# An antibody Fv against a Bacillaceae glutaredoxin domain-containing protein

The target is a glutaredoxin domain-containing protein from Bacillaceae, possibly just one domain of it: MSTSIIVYTQQSCSHCHRQMEWMNKKHIPFEERDISNEDCRNEFLDLEGKGTPLTLLKSKNTNEIITGFNEKMLAKRLLLD

The starting Fv, numbered sequentially along each chain: VH: EVQLVESGGALVQPGRSLRLSCAASGFEFKYENMHWVRQAPGKGLEWVSGISYNGDTTGYADSVKGRFTISRDNAKNSLYLQVNSLRAEDTALYYCVKMIDPNIFPNEEYPDYSYWGQGTLVTVSS VL: DIVMTQFPLSLPVTPGEPASISCRSSQSLLNFLGRNTLDWYLQKPGQSPQLLIYLASNRASGVPDRFSGSGSGTDFTLKISRVEAEDVGVYYCMQSFEGITFGQGTRLEIK

Predicted starting complex, target first:
């Protein structure tokens, strides 16, 4: 079972750009969803987003949310111990 | 230390063109949206143009649309403004600006700040 | 476009006294995250503008605590609890809700 990863972003968001570059360097696939799009923004708000980036980890049984660019937590969740 | 250093301002006749440059250092320029803001002598601040971090999106004030072109070179940490068909009302000090992002989630390792250069003076006089 | 209106445009102040500057927008600056997208800048004589307050009420790094911002939606206030000589300059409010627009500026002078 693979985990799908969505990163909610904005064009102005420098932390979003840092996170996406970090994920690309680590070969972690993800889907970017820009919250300037109304549907993506509604998803972000339904997830109770407080600011960008917001990372949604979707698995078979659960969704996990990581708020902000937290490199240590992303590494822990996405690259195994 | 963050620095934004503008150059390219000059005294020119109406209808001429200039290329303004801004050299950035002390922060990760490639991740930041950038702006040009101008100030006519003795007047207030006027936003002129903005460009997204990767250059894909640009914006212009109505007063300069079709005459000014913003661009960036992330490999050179540089922002540019091509100013064509200059008019007397374009006379101003032109600032290179990085502004606060209102929707970013705070990050203590990469705190968000506002940075302004010293400006470069464009004078359009016949 | 969003129009930003400042009051007063000229503010003579006796040193040590409080000062208050108002900024009004033609539409609400409250965004979808509940943040007021209103910043305050000070341009001291001969200098570039510097950020004082962001998102209506947050002091920028290094800004003395005598500066405070308040307000929400369309009405915003910058207060200086005790004006000092170094506070002289032009104060601008700026909206970033939709595009970027500055107020006309408020010139603070020691009288």
């Amino acid at each position: 079972m693979s985990t799908s990863i969505i990163v909610y972003t904005q064009q102005s968001c420098s932390h979003c750009h840092r996170q996406m570059e970090w994920m690309n360097k680590k070969h972690i696939p993800f889907e970017e969803r820009d919250i300037s799009n109304e549907d993506c923004r509604n998803e972000f708000l339904d997830l109770e987003g407080k600011g960008t980036p917001l990372t949604l980890l979707k698995s078979k049984n659960t969704n996990e949310i990581i708020t902000g660019f937290n490199e240590k937590m992303l590494a822990k969740r996405l690259l195994l111990d | 230390e963050v620095q934004l250093v503008e150059s390219g301002g000059a005294l020119v006749q109406p209808g001429r063109s200039l290329r303004l440059s801004c050299a950035a250092s002390g922060f990760e320029f490639k991740y930041e949206n950038m702006h040009w803001v101008r100030q006519a002598p003795g007047k207030g601040l006027e936003w002129v143009s903005g460009i997204s971090y990767n250059g894909d999106t640009t914006g212009y004030a109505d007063s300069v649309k079709g005459r000014f072109t913003i661009s960036r070179d992330n490999a050179k940490n540089s922002l540019y403004l091509q100013v064509n068909s200059l008019r007397a009302e374009d006379t101003a000090l032109y600032y290179c600006v990085k502004m606060i992002d209102p929707n970013i989630f705070p990050n203590e390792e990469y705190p968000d700040y506002s940075y302004w250069g010293q400006g470069t003076l464009v004078t359009v006089s016949s | 476009d969003i129009v930003m209106t400042q009051f007063p445009l000229s503010l003579p102040v006796t040193p040590g006294e409080p000062a208050s500057i108002s900024c009004r927008s033609s539409q609400s600056l409250l965004n979808f995250l509940g943040r007021n997208t209103l910043d305050w800048y000070l341009q001291k004589p001969g200098q570039s503008p510097q950020l004082l307050i962001y998102l209506a009420s947050n002091r920028a790094s290094g800004v003395p605590d005598r500066f405070s911002g308040s307000g929400s939606g369309t009405d915003f206030t910058l207060k200086i609890s005790r004006v000092e000589a170094e506070d002289v300059g032009v104060y601008y409010c700026m909206q970033s809700f939709e595009g970027i627009t500055f107020g006309q500026g408020t010139r603070l002078e020691i009288k």

All structures and effects here come from a prediction model's assessment of the interface, and none has been confirmed by experiment.

## The VH loops and the edge of CDR-L1

The first variant is VH Y31F/F105Y, and predicted affinity rises. In CDR-H1, Phe31 gives up the tyrosine's hydrogen bond to target Glu21 but still lies against Ser14, His17, Arg18 and Glu21. In CDR-H3, Tyr105 keeps the phenylalanine's contacts with target Lys50, Gly51, Thr67 and Gly68, and adds hydrogen bonds to the backbone of Lys50 and Gly51. A hydroxyl plausibly suits that exposed loop backbone, though the mutations are not tested separately. This becomes the baseline.

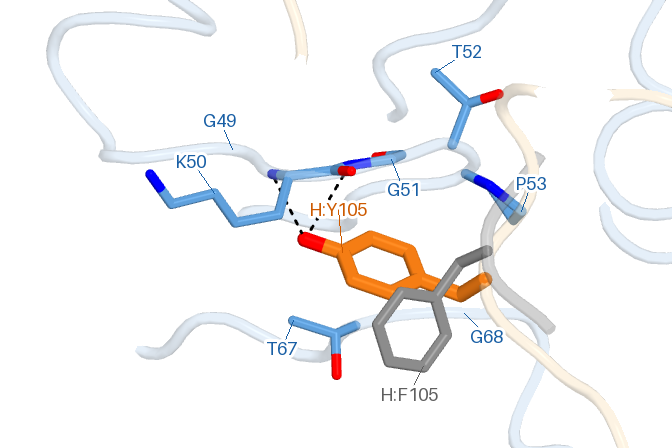
VH F105Y beside target Lys50, Gly51, Thr52, Thr67 and Gly68, with the old side chain gray, the new one orange and the target blue. Dashes in these pictures mark polar contacts in a single prediction; some don't hold up in repeat predictions, and the text doesn't count them.

With VH F31L/S52A, computed binding goes down. Leu31 holds on to target His17 and Arg18 but loses Ser14 and Glu21, and the neighboring VH Glu32 loses its salt bridge to Arg18. Ala52 in CDR-H2 sits a little closer to target Gln11. The likelier problem is that leucine covers less of the helix than a flat ring does.

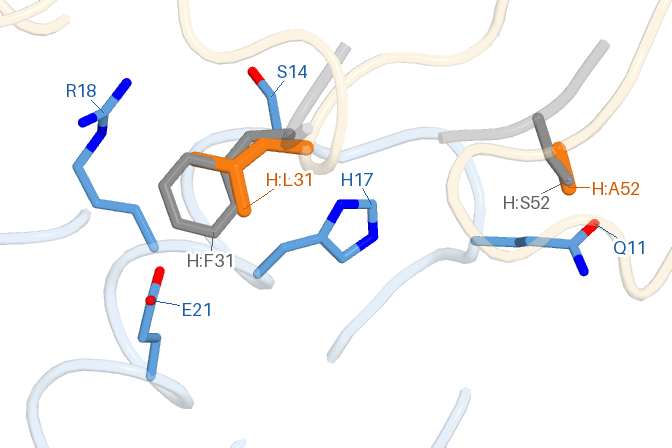
VH F31L/S52A with target Gln11, Ser14, His17, Arg18 and Glu21.

VH E32D with VL F32H/L33A gives a poorer predicted binder. The shorter VH Asp32 no longer pairs with target Arg18. In CDR-L1, His32 loses the phenylalanine's contact with target Ile35 and Phe44, while Ala33 keeps Lys50 but drops Phe44. Both the lost charge pair and the reduced hydrophobic contact could contribute.

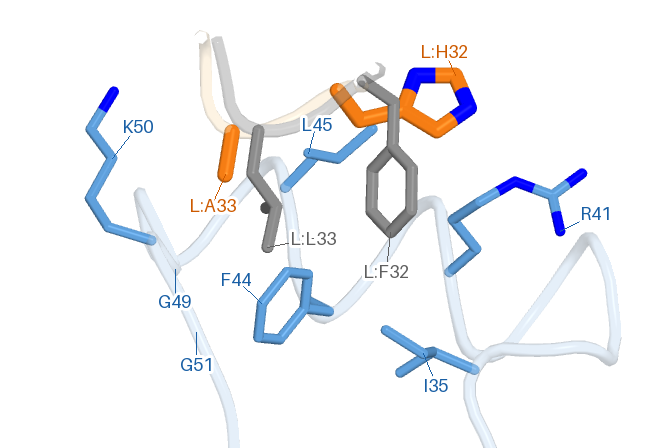
VL F32H/L33A near target Ile35, Arg41, Phe44, Leu45 and Lys50.

VH N33A/S52T/N107Q leaves predicted affinity about level. Ala33 lets go of target Ser12, and Thr52 rests against Gln11. Gln107 preserves the asparagine's contact with target His15 and its hydrogen bond to the Phe69 backbone, suggesting that either amide can serve. The baseline stays.

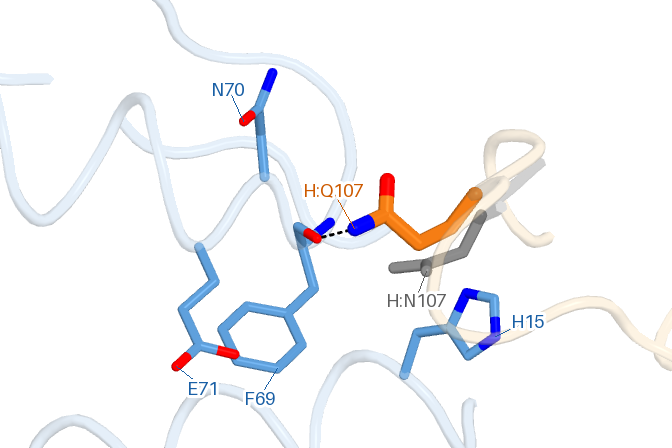
VH N107Q with target His15 and Phe69.

## Around target Gln10, Ser12 and Thr52

For VH N103F alone, the predicted effect is positive. Asn103 hydrogen-bonds to target Gln10, whereas Phe103 simply lies against it. The backbone pairing with target Thr52 survives, and the Phe103 backbone makes a further hydrogen bond to that residue. The ring may help seat CDR-H3, although the contacts only partly explain the gain. Phe103 joins the baseline.

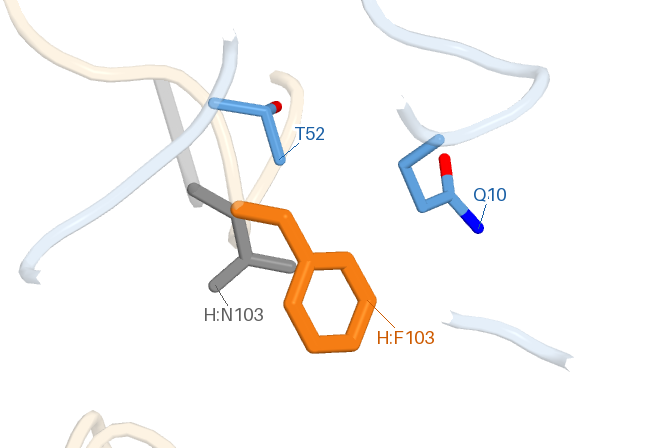
VH N103F beside target Gln10 and Thr52.

Predicted affinity falls sharply with VH Y53K/Y105W. In the baseline, Tyr53 touches target His17, and Tyr105 fits among Lys50, Gly51, Thr67 and Gly68. The variant cannot be placed reliably on the target, so there are no new contacts to interpret. Tryptophan may be too bulky, or lysine a poor partner for the histidine.

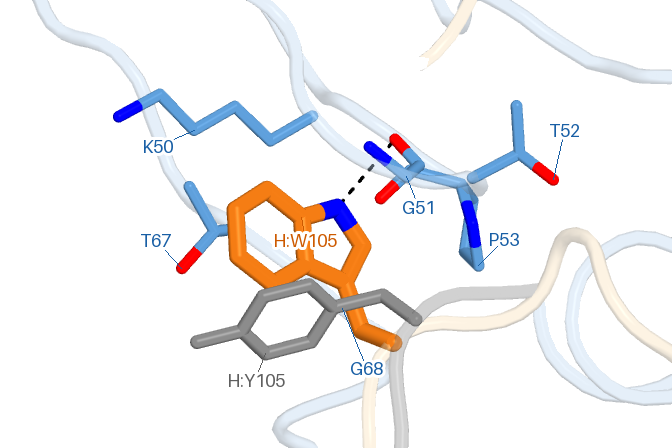
VH Y105W with target Lys50, Gly51, Thr52, Thr67 and Gly68.

VH D56T makes little difference to computed binding. Asp56 in CDR-H2 has no consistent partner, and Thr56 only grazes target Gln11. The position seems peripheral, and the mutation is not kept.

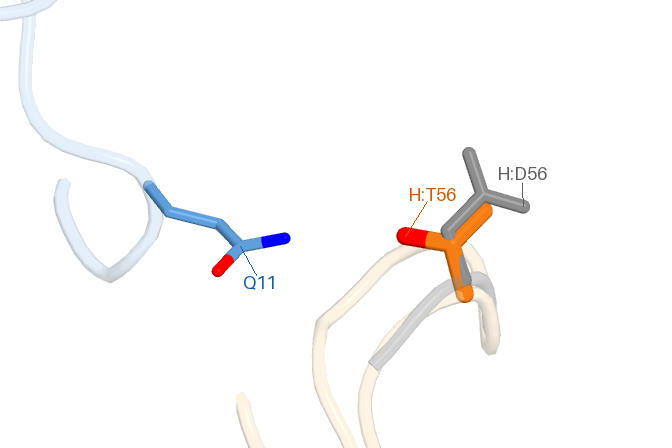
VH D56T near target Gln11.

VH Y53L/D101A with VL L33F is inferior by the score. VH Leu53 still reaches target His17, and VL Phe33 retains Phe44 and Lys50. The clearest loss is at VH 101, where aspartate hydrogen-bonds to target Ser12 and the Cys13 backbone but alanine engages neither. A carboxylate is well suited to such polar groups just ahead of a helix, so its removal is a reasonable suspect.

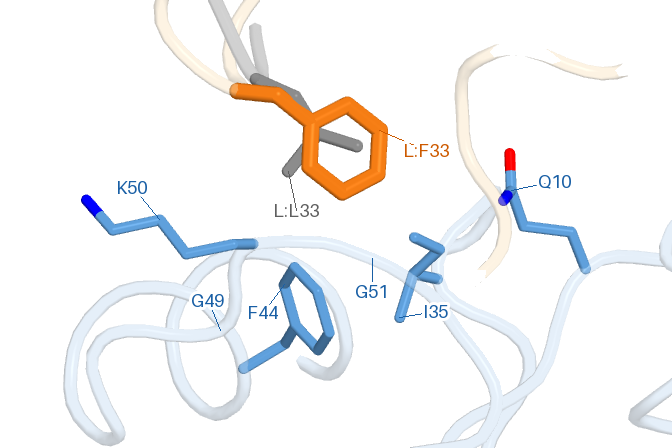
VL L33F with target Phe44, Lys50 and Gly51.

Combining VH D101L/F103A with VL L33E sends computed binding far down. VH Leu101 touches target Ser12, Cys13 and Ser14 but cannot reproduce the aspartate's hydrogen bonds. VH Ala103 keeps the backbone pairing with target Thr52 while giving up the ring against Gln10. VL Glu33 only skims target Phe44 and Lys50, where leucine made firm contact. With all these sites disturbed, no single mutation can be blamed.

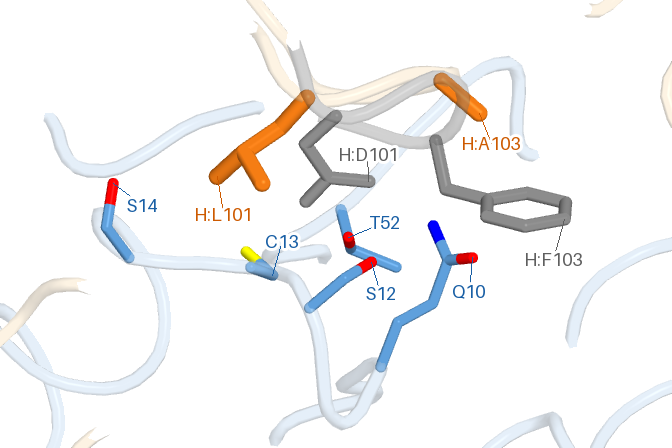
VH D101L/F103A with target Gln10, Ser12, Cys13, Ser14 and Thr52.

## CDR-L1 and the helix carrying target Phe44

VH N33I/Y105R with VL F32Y is a much poorer predicted binder. VH Ile33 still meets target Ser12, but VH Asp101 loses its hydrogen bond there. VH Arg105 drops the contact with target Lys50, perhaps because both are positively charged. VL Tyr32 gains a hydrogen bond to target Gln10 while leaving Phe44 and Leu45.

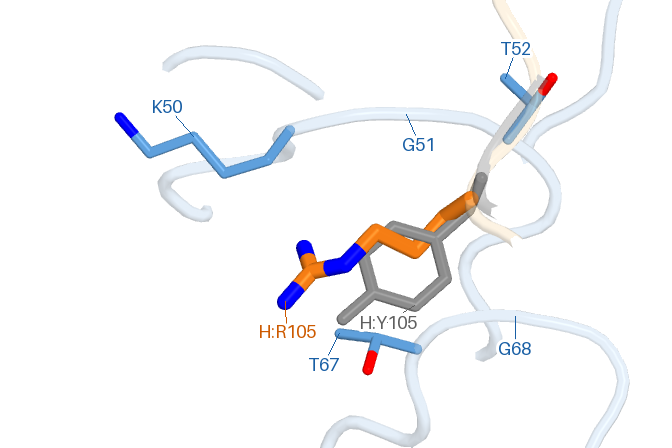
VH Y105R with target Lys50, Gly51, Thr52, Thr67 and Gly68.

The predicted effect of VH E28D/N107D with VL F32K is strongly negative. VH Asp28 maintains the salt bridge to target Arg18. VH Asp107, however, loses both target His15 and the Phe69 backbone, possibly because a carboxylate cannot donate a hydrogen bond as an amide can. VL Lys32 retains only Arg41 from the phenylalanine's patch of target Ile35, Arg41, Phe44 and Leu45. The bond from VH Asp101 to target Ser12 also disappears.

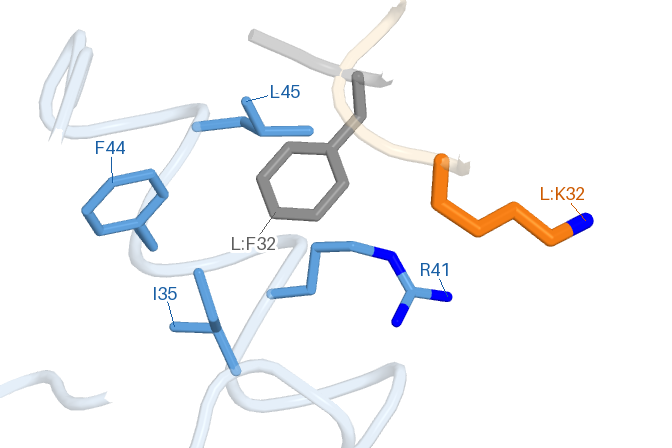
VL F32K with target Ile35, Arg41, Phe44 and Leu45.

VL L33P on its own lowers predicted affinity. Proline stays against target Lys50 but loses Phe44, and VH contacts with target Ser14 and Gln11 slip as well. This suggests that leucine's reach to Phe44 matters, though proline may also reshape the loop.

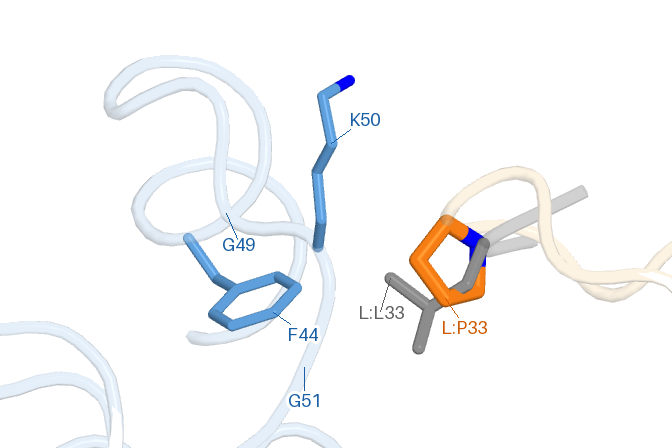
VL L33P near target Phe44 and Lys50.

Computed binding also goes down with VL F32Q/L33V. Gln32 hydrogen-bonds to target Arg41 but leaves the hydrophobic residues around it. Val33 shifts from target Lys50 toward Arg41 and Leu45, still touching Phe44. The smaller valine may not cover enough of the vacated patch.

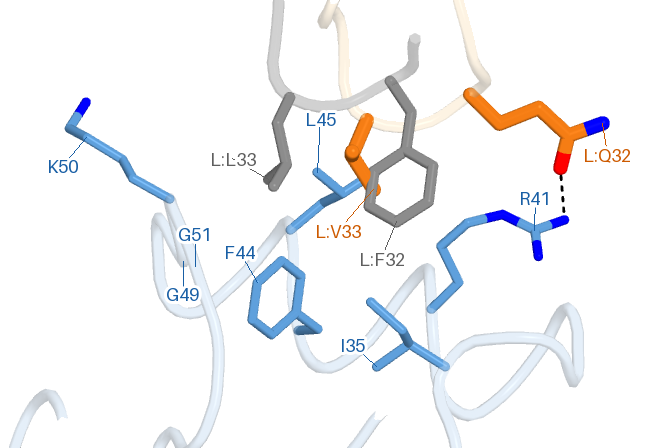
VL F32Q/L33V with target Ile35, Arg41, Phe44, Leu45 and Lys50.

## CDR-H3 around target His15 and Gly51

VH I104M/P111Q with VL F32K is superior by the score. VH Met104 keeps the isoleucine's contacts with target Cys13 and His15 and adds Ser14, while VH Tyr105 hydrogen-bonds to His15 and the Lys50 and Gly51 backbone. Neither proline nor glutamine at VH 111 contacts the target consistently. VL Lys32 sits near the like-charged target Arg41, and VL Leu33 now covers Ile35, Arg41, Phe44 and Leu45.

The flexible methionine may fit better, but no variant isolates it. Since VL F32K also appears in a much poorer predicted binder, it may be merely tolerated. All three mutations enter the baseline.

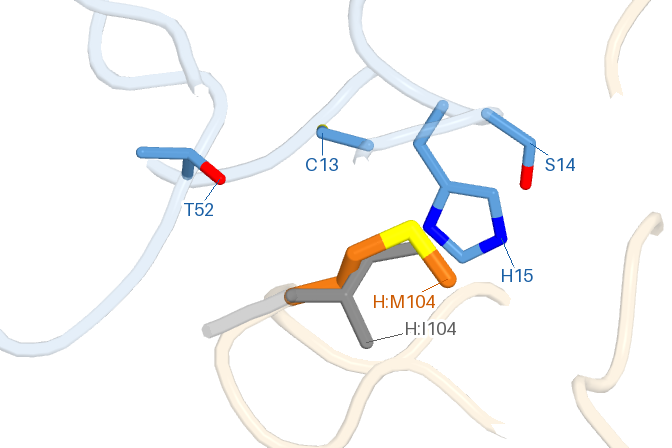
VH I104M with target Cys13, Ser14 and His15.

With VH Y110Q and VL L33F, predicted affinity falls steeply. VH Gln110 gains a hydrogen bond to the target Phe69 backbone, but loses the tyrosine's contact with Arg18 and its backbone bond to His15. VL Phe33 still covers much of the hydrophobic patch, while VH Asp101 moves from target Ser12 to Ser14. The ring at VH 110 may help hold the arrangement in place.

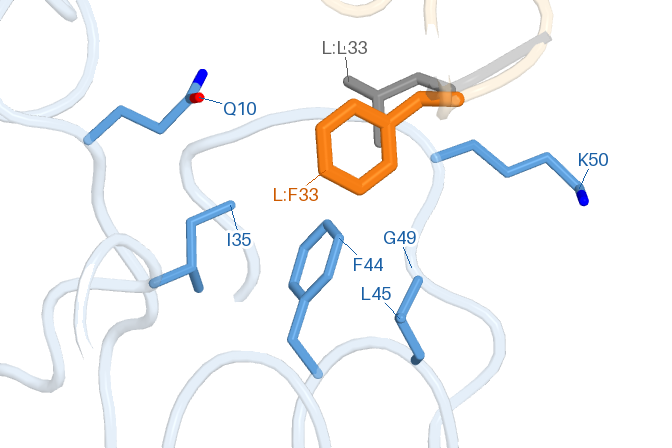
VL L33F near target Ile35, Phe44, Leu45 and Lys50, with the old binder laid onto the new pose.

VH F103N/Y105E has a negative predicted effect. Asn103 regains its hydrogen bond to target Gln10, and both positions remain paired with the Thr52 backbone. Glu105 still bonds to target Gly51 but loses His15, Lys50, Leu54 and Thr67. The result fits the earlier gain from Phe103 and suggests that glutamate cannot replace the tyrosine's broad contact.

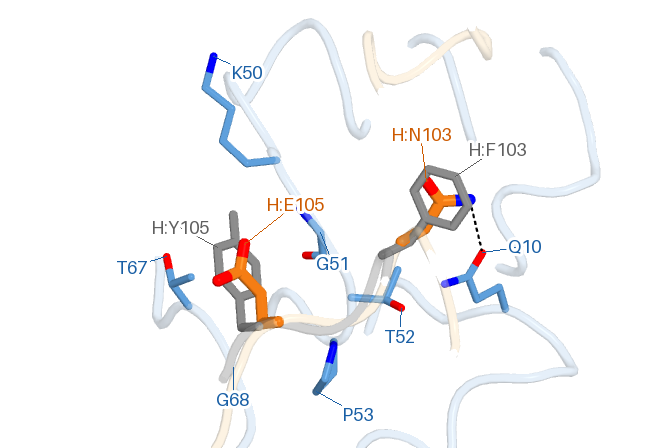
VH F103N/Y105E with target Gln10, Lys50, Gly51, Thr52 and Thr67.

## The whole interface

The best design carries VH Y31F/N103F/I104M/F105Y/P111Q and VL F32K. It is a far better predicted binder than the starting Fv, and its interface is modelled with confidence.

Its sequence is: VH: EVQLVESGGALVQPGRSLRLSCAASGFEFKFENMHWVRQAPGKGLEWVSGISYNGDTTGYADSVKGRFTISRDNAKNSLYLQVNSLRAEDTALYYCVKMIDPFMYPNEEYQDYSYWGQGTLVTVSS VL: DIVMTQFPLSLPVTPGEPASISCRSSQSLLNKLGRNTLDWYLQKPGQSPQLLIYLASNRASGVPDRFSGSGSGTDFTLKISRVEAEDVGVYYCMQSFEGITFGQGTRLEIK

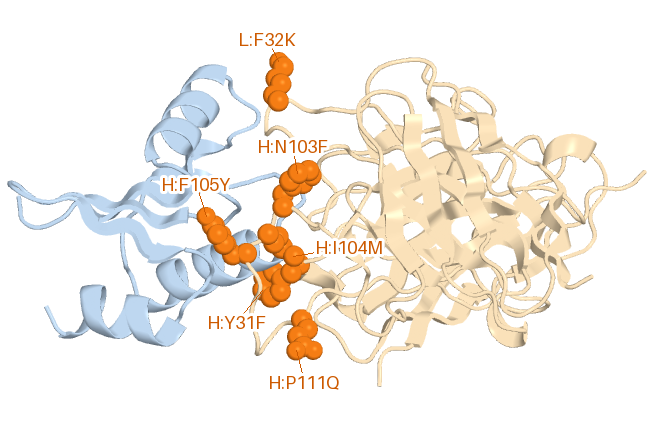
The final complex, with the target pale blue, the binder pale orange and the side chains that differ from the start as orange spheres.

The predictions favor an interface centered on CDR-H3. They prefer aspartate at VH 101 for target Ser12 and Cys13, and phenylalanine at VH 103, whose backbone pairs with Thr52. Methionine fits VH 104, and tyrosine at VH 105 offers both a ring and a hydroxyl to the target's Lys50 loop. An amide at VH 107 and tyrosine at VH 110 serve target His15 and Phe69.

On the flanks, the models favor an aromatic ring at VH 31, with VH Glu28 and Glu32 pairing with target Arg18 and VH Lys30 with Glu21. Leucine at VL 33 suits the patch around target Phe44, and every variant replacing it does worse. VH 56 looks tolerant.

The changes to avoid, judged mostly from combined mutations, are nonpolar residues at VH 101, charged or larger ones at VH 105, an acid at VH 107, shortening VH Glu32, and removing the rings at VH 31, 103 or 110.